Engineer: A methionine sits among the strand residues of this site, along with a tyrosine and several branched, nonpolar side chains. The target is a YabP/YqfC family sporulation protein, or possibly one domain of it, from Oscillospiraceae, and the binder is a nanobody.

Target: MKRKIKQKIKETLAFPAEVIMDSPKIVLEANYNVWIENYIGIIEYSDKEVKVNTADFIVKITGESLLMDFVTNEDLSISGKITSVVYE

Starting nanobody: QVQLQESGGGLVQAGGSLRLSCVASGRTSGLNQYVWFRQAPGKERKFVAAIVNDSPVYAESVKGRFTISRDNAKNTVHLQMNSLKPEDTAVYYCHSHDKSLGEEYWGKGTQVTVSS

How do they meet?

Analyst: All structures and binding outcomes here are computed, not measured. With each chain numbered sequentially, the nanobody's CDR2 lies against target Y39, M68 and V71. Framework F47 covers target I42, Y45 and M68, while framework E60 forms a backbone hydrogen bond with target I42.

Engineer: What about the substitutions V52H, N53R and H97V? Binder V52 touches target V71, binder N53 grazes target D69, and CDR3's H97 meets target L67.

Analyst: Computed binding goes down sharply. No reliable placement emerges, so the contacts cannot show which change is responsible.

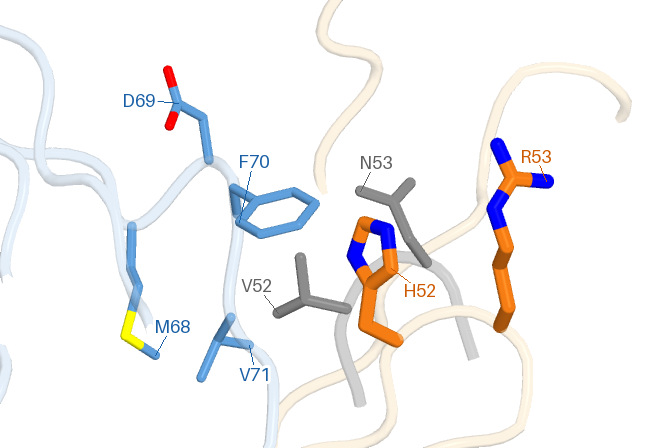
V52H and N53R near target M68, D69, F70 and V71, with old side chains gray, new ones orange and target residues blue. Here and below, any dashes link polar atoms that lie close in one sampled model; the discussion ignores those that don't recur across predictions.

Engineer: And V57A? This CDR2 valine contacts target Y39, M68 and V71.

Analyst: It ranks higher and becomes the running best. Alanine keeps only V71, and binder F47 leaves target M68, but binder V52 gains target D69. The smaller side chain may let CDR2 settle differently.

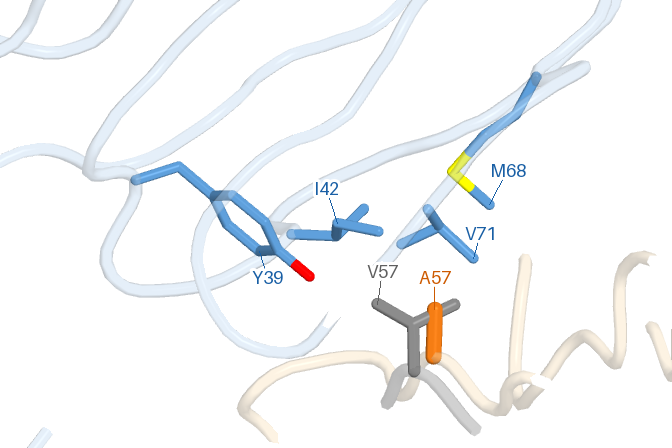
V57A with target Y39, I42, M68 and V71.

Engineer: Take S55Q, P56Y and A57P in CDR2. Serine hydrogen-bonds to the target's V71 backbone, alanine touches V71 and proline brushes it.

Analyst: The variant is predicted to bind far more weakly, with no dependable pose. Moving a proline while adding bulk might distort this stretch.

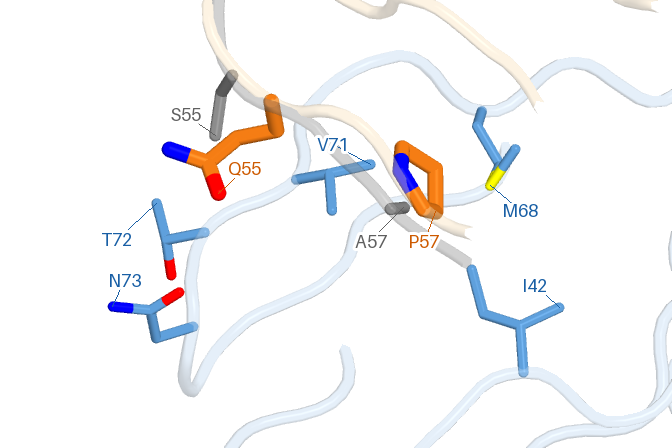
A57P and S55Q with target I42, M68, V71, T72 and N73.

Engineer: How do N32D, A50L and V52I fare? CDR1's N32 has no lasting contact, A50 skims target M68, and V52 meets target D69 and V71.

Analyst: Computed binding goes up, and all three carry forward. D32 stays uninvolved, L50 reaches target Y45 and M68, and I52 spans target M68 through V71. Fuller nonpolar coverage plausibly helps, though no substitution is isolated.

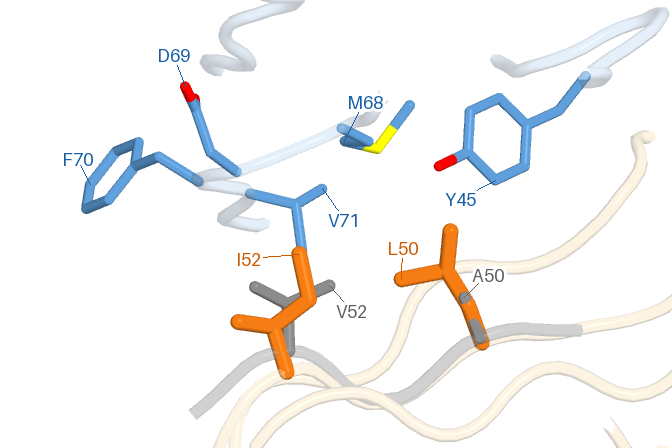
V52I and A50L with target Y45, M68, D69, F70 and V71.

Engineer: Consider I52N, S55Y and K99L. I52 covers that strand, S55 bonds to target V71, and CDR3's K99 touches target L67 and forms a salt bridge with D69.

Analyst: Together they are predicted to impair binding severely. N52 bonds to the target's D69 backbone but leaves M68 and F70. Y55 moves to target T72, and L99 keeps its neighbors without the salt bridge. These losses may add up.

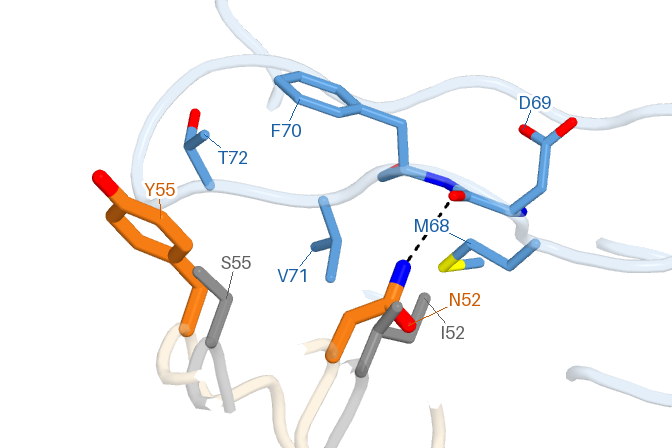
I52N and S55Y with target M68, D69, F70, V71 and T72.

Engineer: What does I52K do alone, replacing the isoleucine along target M68 through V71?

Analyst: It ranks lower. Lysine bonds to the target's M68 backbone and touches D69 but abandons F70 and V71, while binder Q33 loses its own bond to M68. A charge seems ill suited to this largely nonpolar patch.

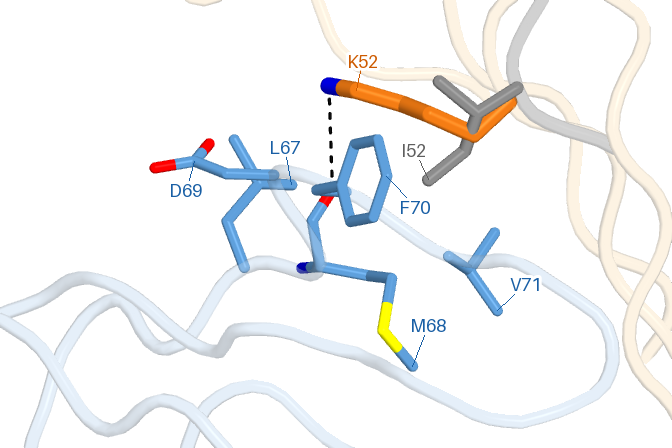
I52K with target L67, M68, D69, F70 and V71.

Engineer: And Y58S, where the CDR2 tyrosine only grazes target I42?

Analyst: It is predicted to be helpful and joins the running best. Serine is equally peripheral, but binder K63 regains a hydrogen bond to the target's I40 backbone. That bond also appears with I52K, so the contacts hardly explain the gain.

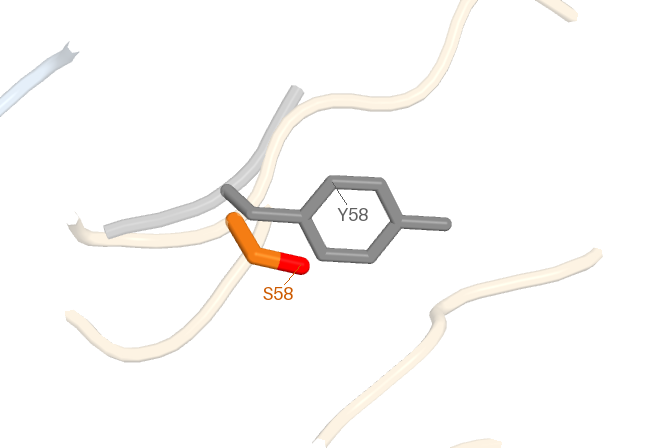
Y58S, with no target residue close enough to draw.

Engineer: What follows from Q33M, S55G and A59I? CDR1's Q33 hydrogen-bonds to target Y45 and the M68 backbone, S55 bonds to target V71, and A59 brushes target I42.

Analyst: Computed binding goes down steeply, and the pose shifts. M33 touches target M68 without those bonds, G55 disengages, and I59 meets target Y39 and I42. Binder L50 and I52 both leave M68, so lost anchors and new bulk may displace the central packing.

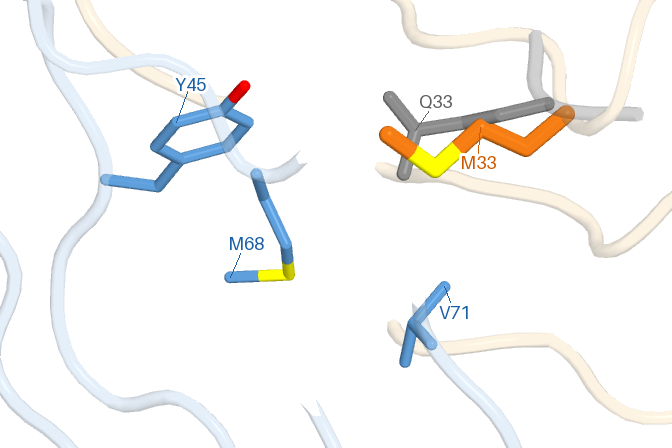
Q33M with target Y45, M68 and V71, the old binder laid onto the new pose.

Engineer: Suppose L50K replaces the leucine against target Y45 and M68.

Analyst: That is predicted to be very harmful. Lysine hydrogen-bonds to Y45 and the M68 backbone, but binder Q33 loses those same bonds and I52 leaves M68. It probably puts a charge in a nonpolar spot while merely taking over existing bonds.

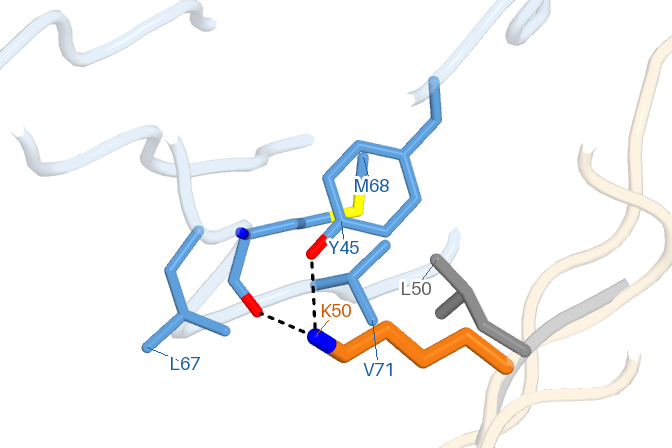
L50K with target Y45, L67, M68 and V71.

Engineer: How about K99R, where lysine touches target L67 and pairs with D69?

Analyst: It ranks about level and is not kept. Arginine preserves both interactions, as suits another long, positive side chain.

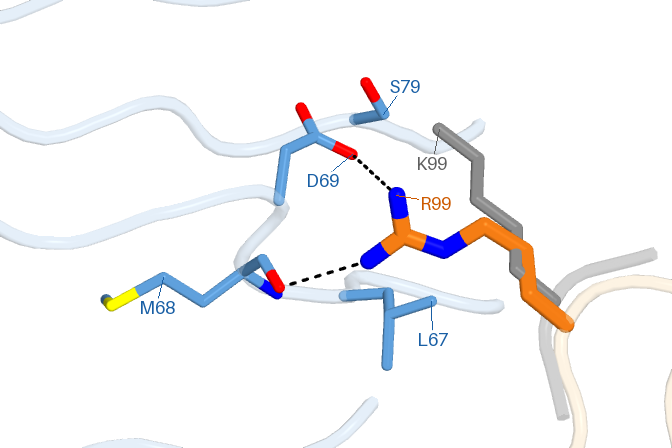
K99R with target L67, M68, D69 and S79.

Engineer: And V35G, removing a CDR1 side chain that rests against target Y45?

Analyst: It is predicted to be harmless, though the running best stands. That contact and binder Q33's bond to Y45 both disappear, suggesting neither is essential.

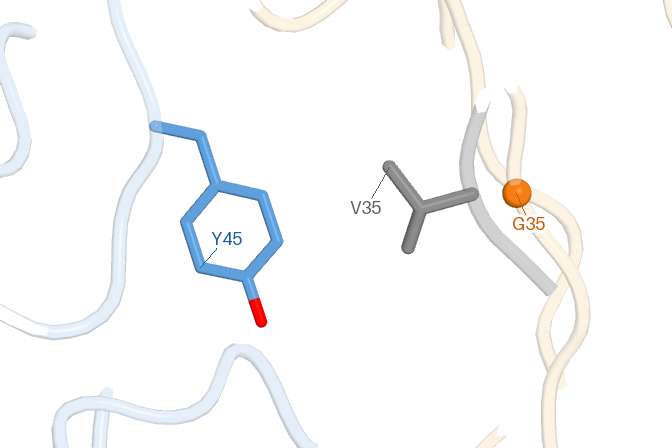
V35G with target Y45.

Engineer: Take V35T, S55R and A59S, whose old residues touch target Y45, bond to V71 and skim I42, respectively.

Analyst: Computed binding holds about steady, and none is retained. T35 keeps Y45, R55 moves to target T72, and S59 remains marginal. Binder E60 gains target I43 while Q33 loses its M68 bond. The serine's bond to V71 appears replaceable in this combination.

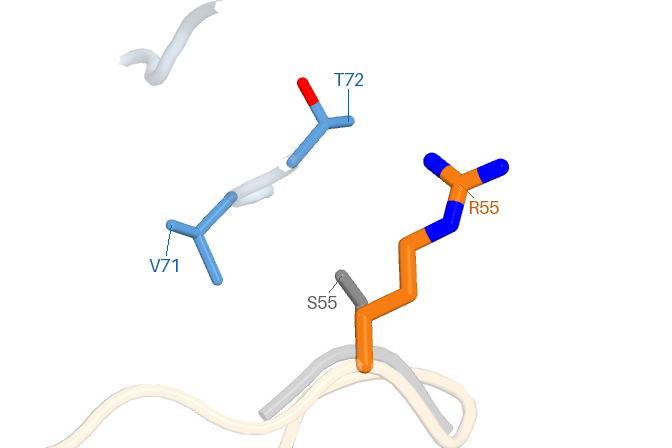
S55R with target V71 and T72.

Engineer: What if I52V restores valine, where isoleucine now meets target M68, D69 and F70?

Analyst: The variant ranks much the same, so isoleucine stays. Valine keeps only M68, which apparently suffices. That hints that L50 mattered more in the earlier combined gain.

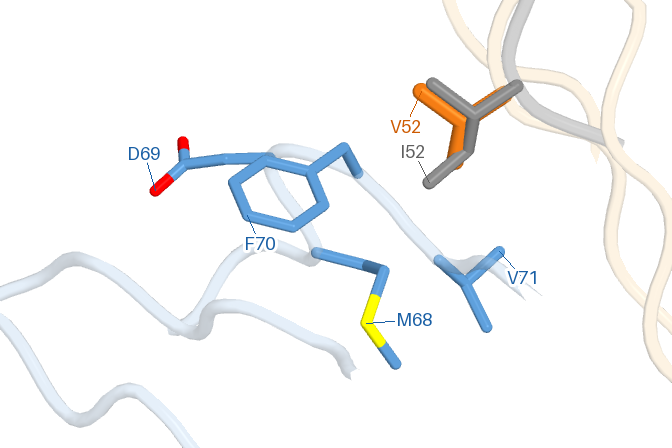
I52V with target M68, D69, F70 and V71.

Engineer: And H97Q, at the histidine against target L67?

Analyst: Computed binding scarcely moves, and histidine remains. Glutamine only brushes L67, and binder K99 loses its salt bridge to target D69, so both interactions seem dispensable.

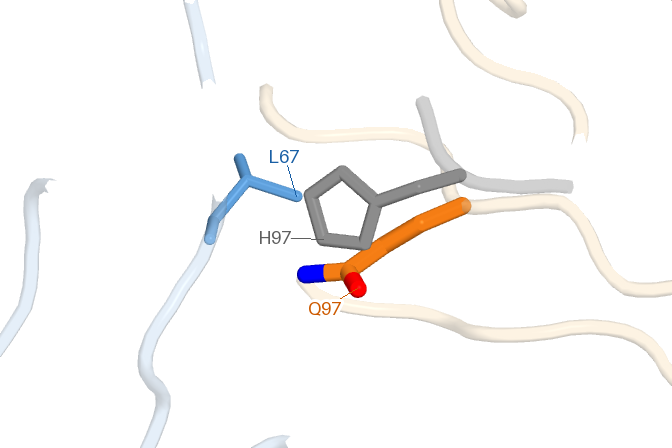
H97Q with target L67.

Engineer: What about Q33H, D54G and K99R? Q33 bonds to target Y45 and M68, CDR2's D54 makes no stable contact, and K99 meets target L67 and D69.

Analyst: This variant is predicted to bind more tightly and becomes the running best. H33 keeps the M68 backbone bond and trades Y45 for L67. R99 touches L67 and bonds to the D69 backbone, while G54 stays free. K99R alone was neutral, so histidine's packing or glycine's flexibility may contribute, perhaps jointly with arginine.

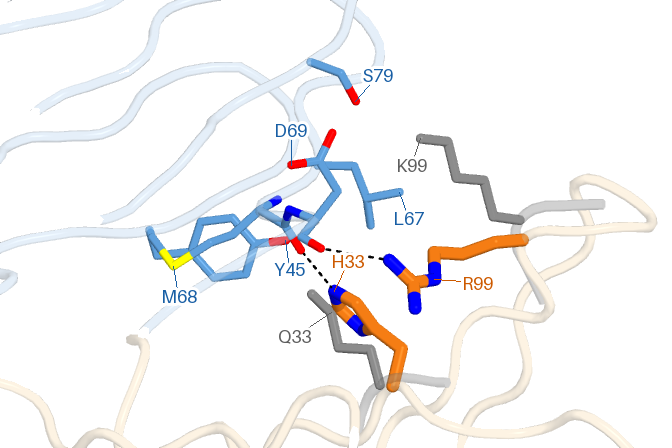
Q33H and K99R with target Y45, L67, M68, D69 and S79.

Engineer: Consider V35F, I52L and R99M. V35 touches target Y45, I52 meets target M68, D69 and V71, and R99 touches target L67 and bonds to D69.

Analyst: They are predicted to impair binding and are dropped. F35 keeps Y45, but binder L50 loses it. L52 trades M68 for F70, and M99 keeps only L67. Crowding and the lost bond could both contribute.

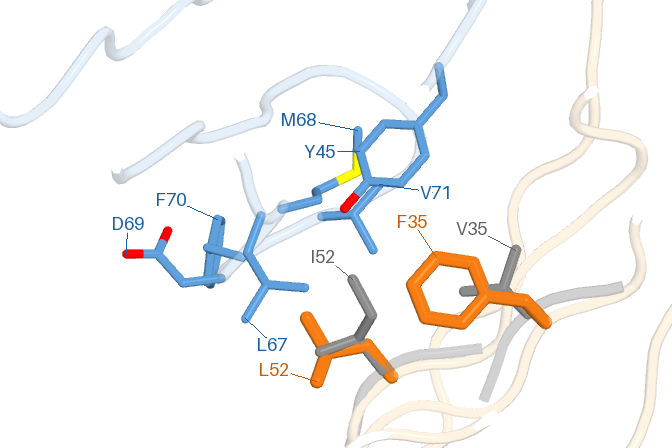
I52L and V35F with target Y45, L67, M68, D69, F70 and V71.

Engineer: Which design is best overall, and what does this target want?

Analyst: The best carries N32D, Q33H, A50L, V52I, D54G, V57A, Y58S and K99R. It is predicted to bind far more tightly than the start, with a confidently modelled interface.

Final nanobody: QVQLQESGGGLVQAGGSLRLSCVASGRTSGLDHYVWFRQAPGKERKFVALIINGSPASAESVKGRFTISRDNAKNTVHLQMNSLKPEDTAVYYCHSHDRSLGEEYWGKGTQVTVSS

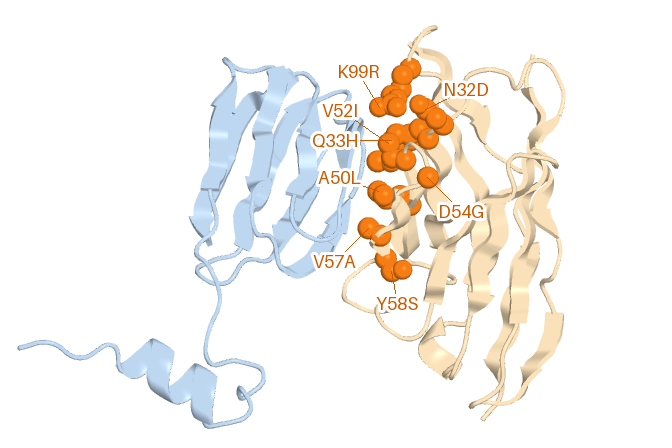
The final complex, target pale blue and binder pale orange, with side chains that differ from the start as orange spheres.

Analyst: The predictions favor nonpolar coverage of target Y45, M68 and V71, with leucine at binder position 50 and isoleucine or valine at 52. Beside these, they favor histidine at 33 bonding to the target's M68 backbone, arginine or lysine at 99 near target L67 and D69, and small residues at 57 and 58. Binder positions 35 and 97 tolerate some change.

Framework F47, E60 and K63 hold the target's I40 to Y45 stretch, and K46 pairs with target E44, though none was varied. The predictions argue against lysine at binder 50 or 52, even when it makes hydrogen bonds, and against combinations that pull those positions away from target M68.